# Substitutions in a nanobody against a bacterial COQ10 START domain protein

A tryptophan on a β-strand, surrounded by largely nonpolar loops and helices, marks this site on the target, a bacterial coenzyme Q-binding protein COQ10 START domain-containing protein. Nothing here rests on measurement: every structure and outcome is predicted.

Target sequence: MYSIHKTVELPIPMEKAWDFFSRPENLSTMTPTHMNFRILNGKPKPMYAGQLISYYVSPFKGIKVLWVTEITHVTDNSFFVDEQRIGPYKLWHHQHFIKPIKNGVLVEDIVHYAMPYGFIGKILNTFLVRKKLRHIFEYRSKKLIELFGSYEH

Starting nanobody: EVQLLESGGGEVQPGGSLRLSCAASGFTVKSYIMSWYRQAPGKQREWVSVIVFLGFRLYAESVKGRFTISRDNAKNTLYLQMSSLRAEDTAVYYCAKSDVIFGFIIPTYWGQGTLVTVKP

Co-folded model of the target and the binder:
């Protein structure tokens, strides 16, 4: 079992942050462009508990990775949780918190995941997957700062 | 340009052995995840074996103890040593260069395939 914990501070009100993060279509704007992220459900509704979101990630021509996510918990203006139902991990559990701070919000991502392939999965995580996931979350933070600005203390 | 060229297929009797080769160009086999797949007539392509960087190997249950994946880094070549061959091993065998996409090992380049026929 592995985990990733990332935060970013944004100089926006809670309502604006929640409106952005609670819309599944905004996931693609926070994913590196070479991954060709595409939601399959048409234009999904804002997040609600029990919602299924299906998407492809296509980093190479002719390759598609199906991912089906369930939104398991939603508390408006506070947090939501997504869990993999079909996808590339043995386990994927992602908590998304938005917390008020002085003149802005703290956006917190906590991911717990498990690798397939037993011992080979451990090698893949140690040398590749953890680094790639950290890069994705760094890109996410950079993109959020581009969209909403840098937080000033 | 990535190229993968399989060879070594042919007809063999049950219990026999063959060694398949996959000559690679455009990349270094040592640095990537390399896989063998096979496709029997009318069946979906199925995974057979993988070798990852550092030389760790994994096999499909149906071939464990009979097949060995290896590589020769000087020749930039992947091998599949097949022994104790059975009729159900009859298939076109494909070499693949694989990448890791999230938690999956996914073939991104394929060879042309080499036919292995185990005569009853």
């Amino acid at each position: 079992m592995y985990s990733i914990h990332k935060t970013v501070e944004l100089p926006i009100p809670m309502e604006k942050a929640w409106d952005f993060f609670s819309r599944p279509e905004n996931l693609s704007t926070m994913t590196p462009t070479h991954m060709n992220f595409r939601i399959l459900n048409g234009k999904p509704k804002p997040m609600y508990a029990g919602q299924l979101i299906s998407y492809y990630v296509s980093p190479f021509k002719g390759i598609k990775v199906l991912w089906v996510t369930e939104i398991t918990h939603v508390t408006d203006n506070s947090f939501f949780v997504d869990e993999q139902r079909i996808g590339p991990y043995k386990l994927w559990h992602h908590q998304h918190f938005i917390k008020p701070i002085k003149n802005g919000v703290l956006v917190e991502d906590i991911v717990h995941y498990a690798m397939p392939y037993g011992f080979i999965g451990k090698i893949l995580n140690t040398f590749l997957v953890r680094k790639k996931l950290r890069h994705i979350f760094e890109y996410r933070s950079k993109k959020l700062i581009e969209l909403f600005g840098s937080y000033e203390h | 340009e990535v190229q993968l060229l399989e060879s070594g297929g042919g007809e063999v009797q049950p219990g026999g052995s063959l060694r398949l080769s996959c000559a690679a160009s455009g990349f270094t086999v040592k640095s990537y995840i390399m896989s063998w797949y096979r496709q029997a007539p009318g069946k979906q392509r199925e995974w057979v074996s993988v070798i990852v960087f550092l030389g760790f190997r994994l096999y499909a249950e149906s071939v464990k103890g009979r097949f060995t994946i290896s590589r020769d880094n000087a020749k930039n070549t992947l091998y599949l040593q097949m022994s104790s061959l059975r009729a159900e091993d009859t298939a076109v065998y494909y070499c693949a260069k694989s990448d890791v996409i999230f938690g999956f090992i996914i073939p991104t380049y394929w060879g042309q395939g080499t036919l292995v026929t185990v005569k009853p």

Numbering runs sequentially along each chain rather than by an antibody scheme. All substitutions are in the nanobody, and each candidate is made from and compared with the template, the best design so far.

## G103W

Does G103W compromise recognition of the target?

Prediction: Yes, severely. This CDR3 glycine lies close to target P88, Y89, M115, P116 and Y117. The candidate has no reliable bound model, probably because an indole cannot fit there.

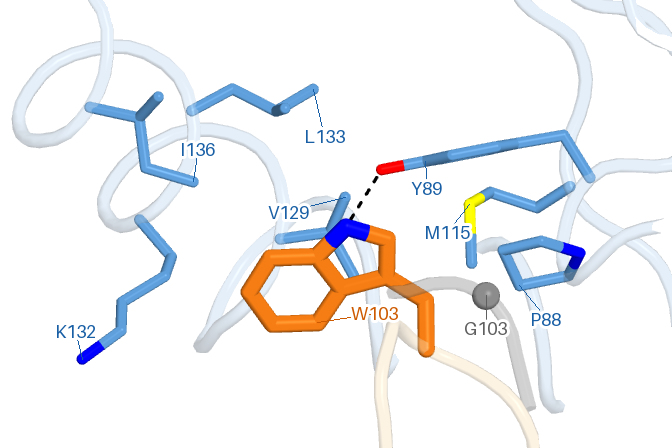
G103W near target P88, Y89 and M115, with the old residue gray, the new one orange and target residues blue. Each close-up shows one of several predicted models, with close polar atoms joined by dashes; only those that persist from model to model count as bonds in the text.

## R57I and F102L

Can the R57I/F102L candidate out-bind the template?

Prediction: No, it falls short. CDR2 position 57 only grazes target I120 with either side chain. In CDR3, leucine keeps F102's contacts with target M35, V57, W67 and P88 but loses Y89. Binder D99 also loses target F60, and binder I101 loses target V65. Looser CDR3 packing may be responsible, though neither substitution is tested alone.

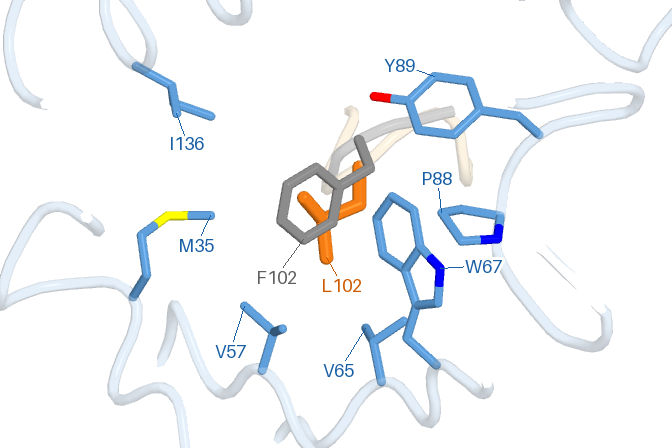
F102L among target M35, V57, W67, P88 and Y89.

## F102W

How does F102W alter the interaction with the target?

Prediction: It is greatly diminished. No dependable binding arrangement emerges, suggesting that the pocket around target W67 and Y89 accepts a phenyl ring but not the larger indole.

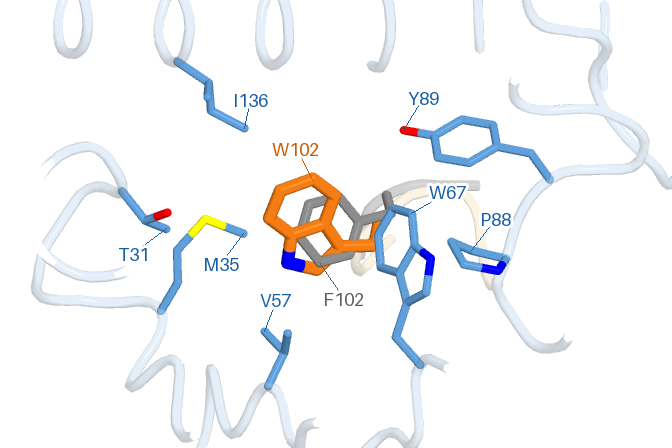
F102W beside target M35, W67 and Y89.

## T108L

Would you expect T108L to destabilise the complex?

Prediction: Yes, it is likely destabilised. T108 in CDR3 rests against target F60. Leucine might seem a good partner for that ring, but the candidate's placement is uncertain, so contacts cannot explain the loss.

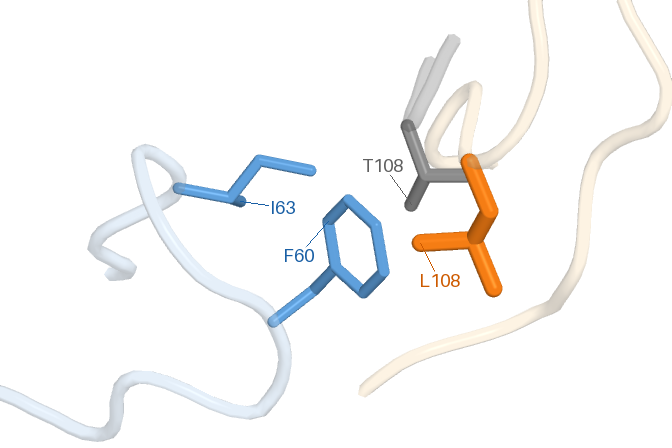
T108L beside target F60 and I63.

## F104T and I105M

Does binding get worse or better with F104T and I105M?

Prediction: Much worse, most likely. In the template's CDR3, F104 covers target V65, G87 and P88, while I105 meets target Y117 and L124 and forms a backbone hydrogen bond to Y117. The candidate docks unconvincingly; the small polar threonine, the flexible methionine or both could be responsible.

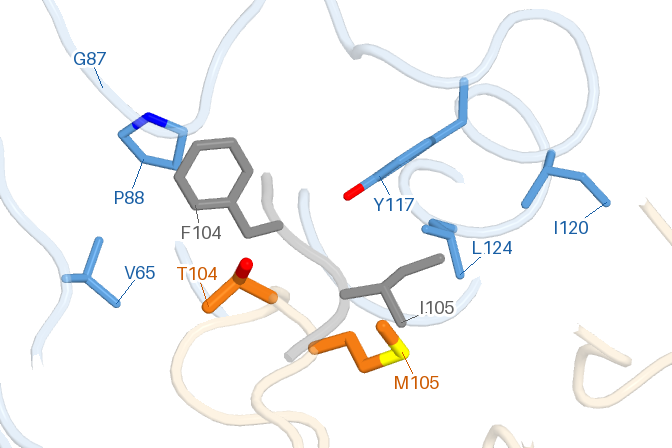
F104T and I105M laid onto the template's pose, near target V65, P88, Y117 and L124.

## F102M

Does the F102M candidate bind less or more avidly than the template?

Prediction: Far less avidly. It finds no trustworthy fit. Methionine is nonpolar but lacks a rigid, flat face, which the pocket at target W67 and Y89 appears to prefer.

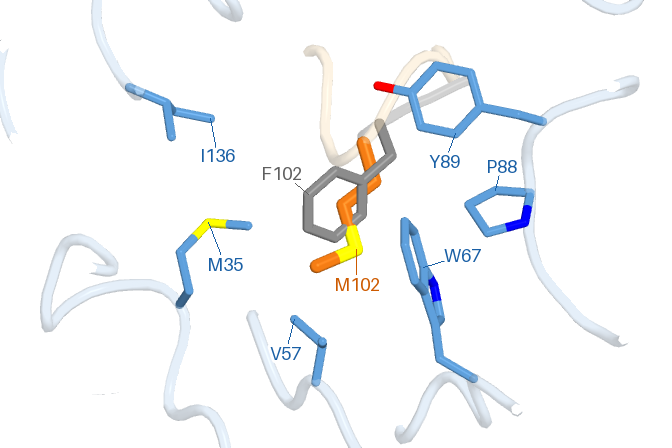
F102M among target M35, W67, P88 and Y89.

## V52Y and F56L

Do V52Y and F56L compromise recognition?

Prediction: Yes, badly. In CDR2, V52 brushes target I120 and L124, and F56 lies against F119, I120 and I123 on the same helix. The candidate has no convincing placement, perhaps through crowding at 52, lost ring surface at 56, or both.

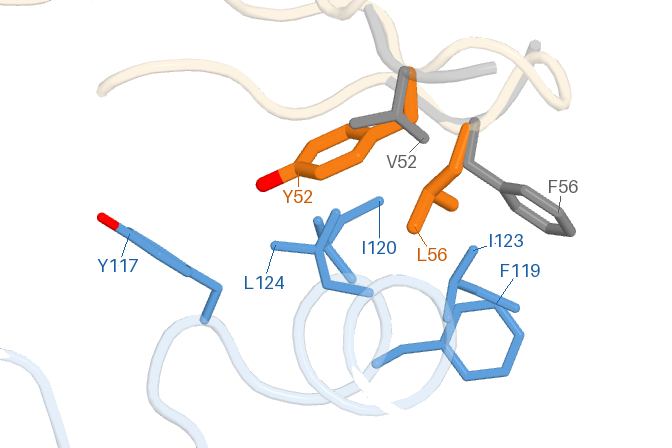
V52Y and F56L overlaid on the template's pose, by target F119, I120, I123 and L124.

## F56I

Can the F56I candidate out-bind the template?

Prediction: No, it falls far short. Changing F56 alone is enough to leave the binding mode unresolved. A shorter, branched side chain probably cannot span target F119, I120 and I123 as the ring does.

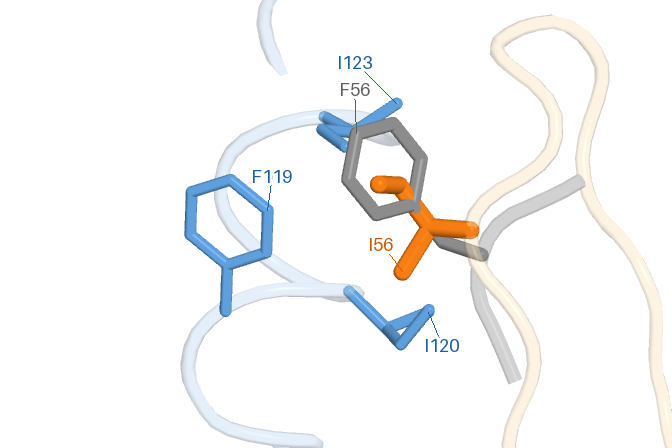
F56I against target F119, I120 and I123.

## F104M

What does F104M do to the interaction?

Prediction: The interaction is enhanced, and F104M enters the template. Methionine keeps target P88 but gives up V65 and G87, while binder D99 gains a salt bridge to target K132. A flexible nonpolar side chain may let CDR3 settle more comfortably, even while touching less itself.

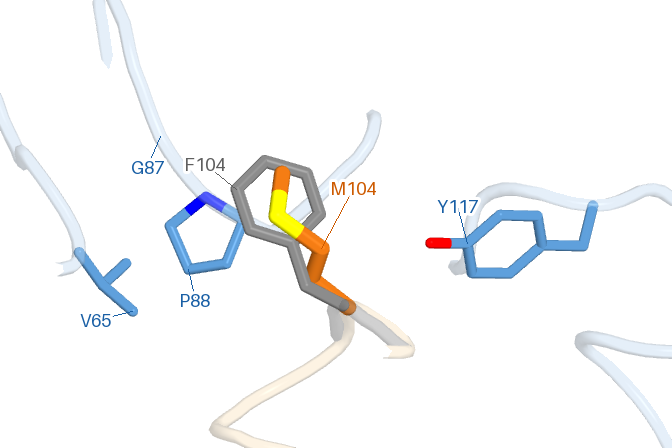
F104M near target V65, G87 and P88.

## V52I and D99E

Would you expect V52I with D99E to destabilise the complex?

Prediction: No, it is likely stabilised, and both are carried forward. V52 rests on target I120, whereas isoleucine, one carbon larger, also reaches I123 and L124. In CDR3, E99 keeps target F60 but loses the salt bridge to K132. Fuller packing on the helix plausibly outweighs that loss, though the substitutions are not separated.

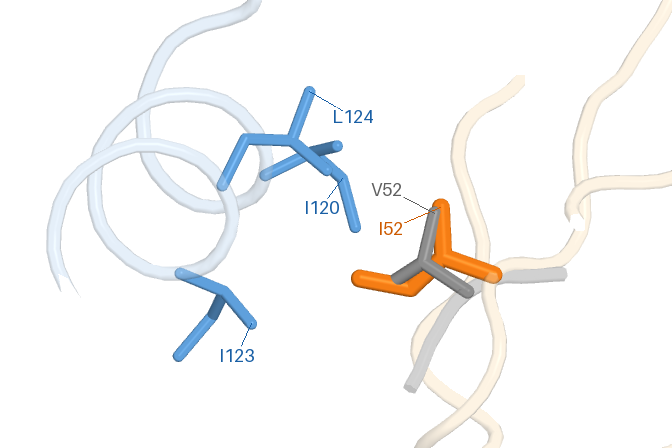
V52I against target I120, I123 and L124.

## F53L and I101H

Is binding worse or better with F53L and I101H?

Prediction: Worse, most likely. At CDR2 position 53, leucine retains target F127 and trades L124 for I123 and L128. At CDR3 position 101, histidine retains target P59 but loses V65. Its polar ring may suit this greasy patch poorly, but either substitution could carry the cost.

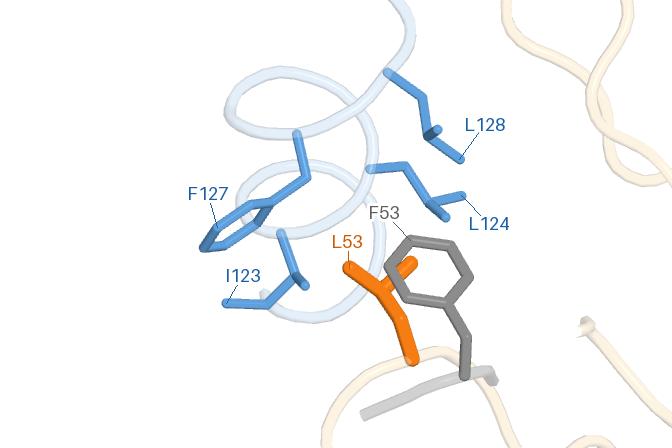
F53L beside target I123, L124, F127 and L128.

## I52S

Does the I52S candidate bind less or more avidly than the template?

Prediction: Much less avidly. No credible complex results. Small, polar serine presumably cannot replace isoleucine's hydrophobic contact with target I120, I123 and L124.

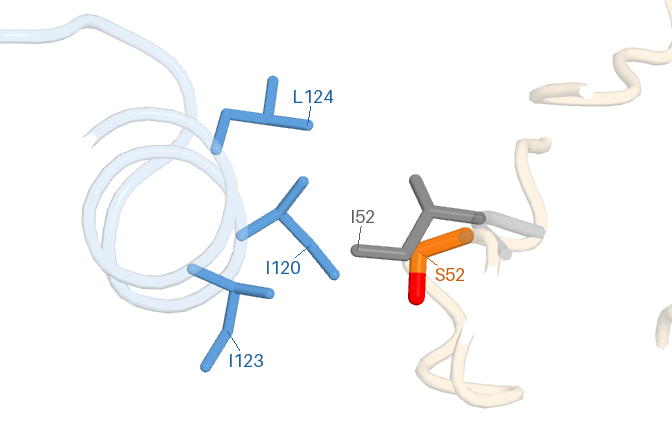
I52S laid onto the template's pose, facing target I120, I123 and L124.

## I101R

Is recognition compromised by I101R?

Prediction: Yes, heavily. I101 sits against target P59 and V65, while the arginine candidate cannot be placed reliably. Burying a long, charged side chain against these nonpolar residues is probably costly.

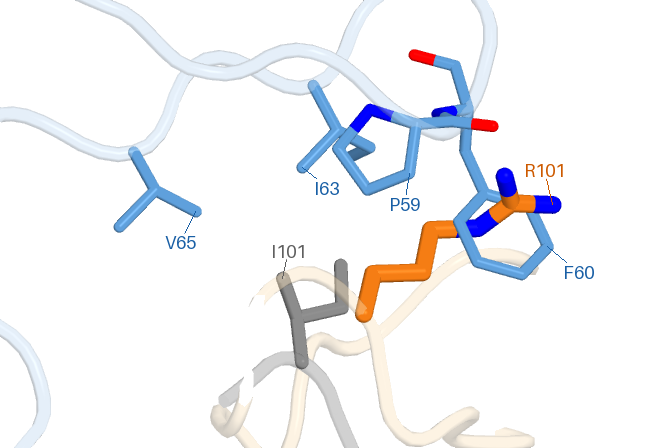
I101R superimposed on the template's pose, near target P59, F60 and V65.

## I52Y and F53M

Can the I52Y/F53M candidate out-bind the template?

Prediction: No, it trails by a wide margin. I52 and F53 together cover target I120, I123, L124 and F127, and their replacements yield no clear binding mode. Both candidates with tyrosine at 52 fare badly, which hints at crowding, but each carries another substitution.

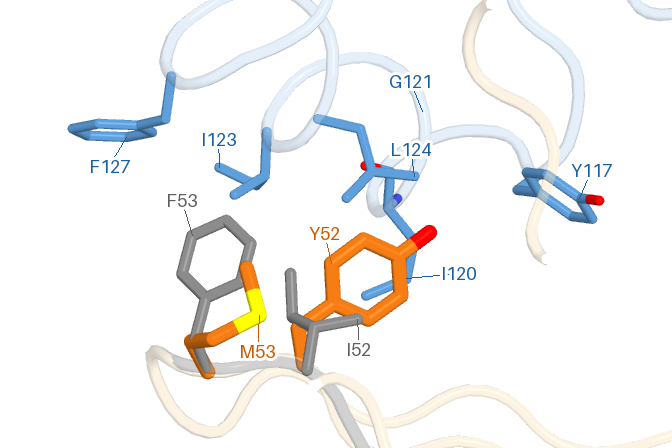
I52Y and F53M overlaid on the template's pose, along target I120, I123, L124 and F127.

## G103Q and I105L

How do G103Q and I105L alter the interaction?

Prediction: It is sharply diminished, with no dependable bound structure. Glutamine, like tryptophan, may overfill the space by target P88 and Y89. Leucine's different branching could also disturb the fit that I105 makes with target Y117 and L124.

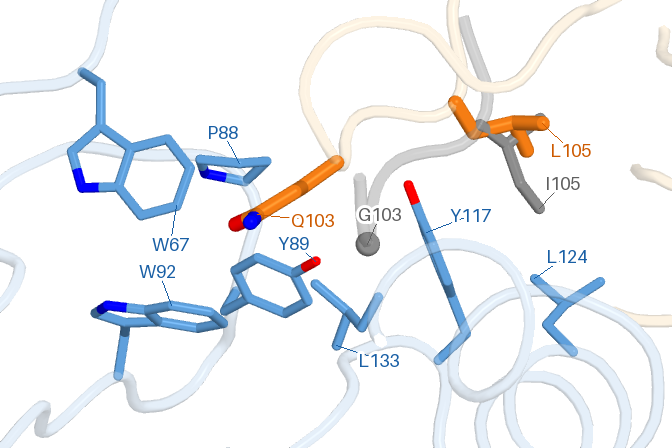
G103Q and I105L laid onto the template's pose, near target P88, Y89, Y117 and L124.

## I105S

Would you expect I105S to destabilise the complex?

Prediction: Yes, likely by a large amount. The candidate's position on the target is uncertain. Serine could in principle keep the backbone hydrogen bond to target Y117, so lost nonpolar contact with Y117 and L124 is the likelier cause.

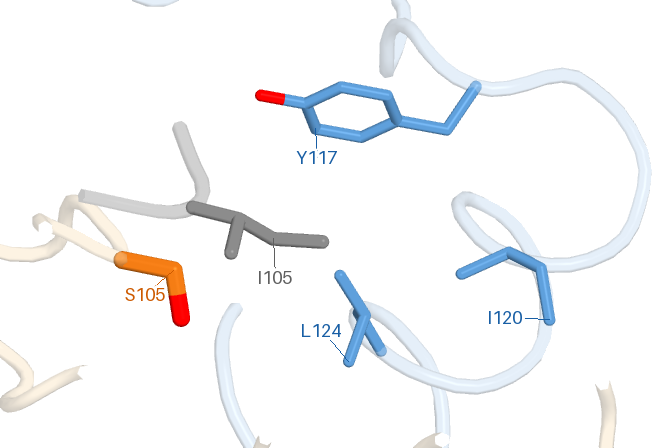
I105S superimposed on the template's pose, by target Y117, I120 and L124.

## I106E

Does I106E make binding worse or better?

Prediction: Far worse, most likely. I106 in CDR3 leans on target I63, and the glutamate candidate has no well-defined fit. A carboxylate there would probably shed water with no polar partner to compensate.

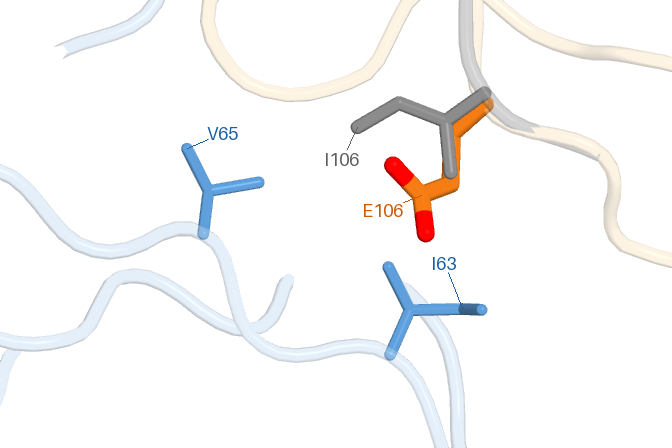
I106E overlaid on the template's pose, beside target I63 and V65.

## R57V

Does the R57V candidate bind less or more avidly than the template?

Prediction: More avidly, so R57V is kept. Arginine and valine both merely skim target I120, and the contacts do not explain the gain.

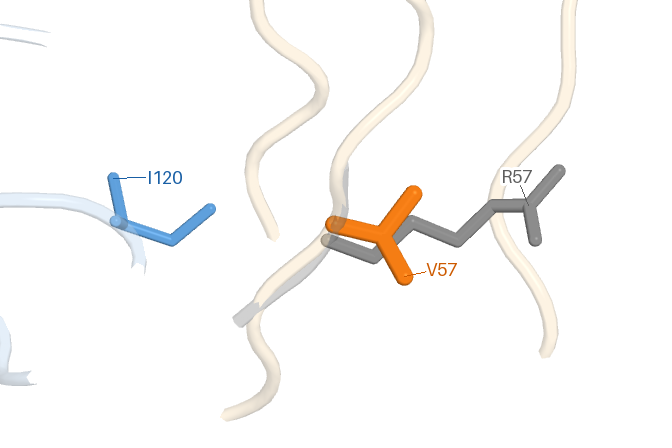
R57V near target I120.

## The resulting design

The best design overall combines V52I, R57V, D99E and F104M. It has a confidently modelled interface and is predicted to bind far better than the starting nanobody.

Final sequence: EVQLLESGGGEVQPGGSLRLSCAASGFTVKSYIMSWYRQAPGKQREWVSVIIFLGFVLYAESVKGRFTISRDNAKNTLYLQMSSLRAEDTAVYYCAKSEVIFGMIIPTYWGQGTLVTVKP

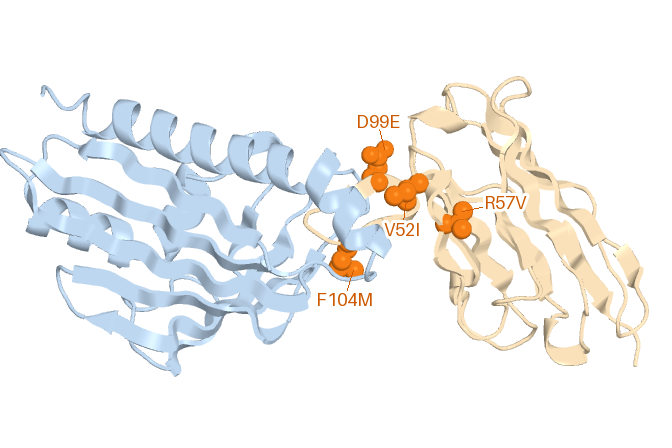
The whole final complex, with the target pale blue, the binder pale orange and side chains that differ from the start as orange spheres.

## What does this target want from a binder?

The predictions favor closely fitted nonpolar side chains. In CDR3, they favor phenylalanine at 102 for the pocket around target W67, glycine at 103, and methionine at 104 against target P88. Isoleucines suit 101, 105 and 106, facing target P59, Y117 and I63 respectively. Backbone hydrogen bonds link binder V100 to target K132 and binder I105 to target Y117, while a salt bridge from position 99 appears dispensable.

In CDR2, they favor covering the target helix from F119 to F127 with a medium-sized aliphatic residue at 52 and phenylalanine at 56, and perhaps at 53. Valine is preferred to arginine at the peripheral position 57.

They disfavor serine at 52 or 105, charge at 101 or 106, added bulk at 103, leucine at 108, and the tested replacements for the rings at 56 and 102. Hydrophobicity alone does not seem enough: size and shape also have to match.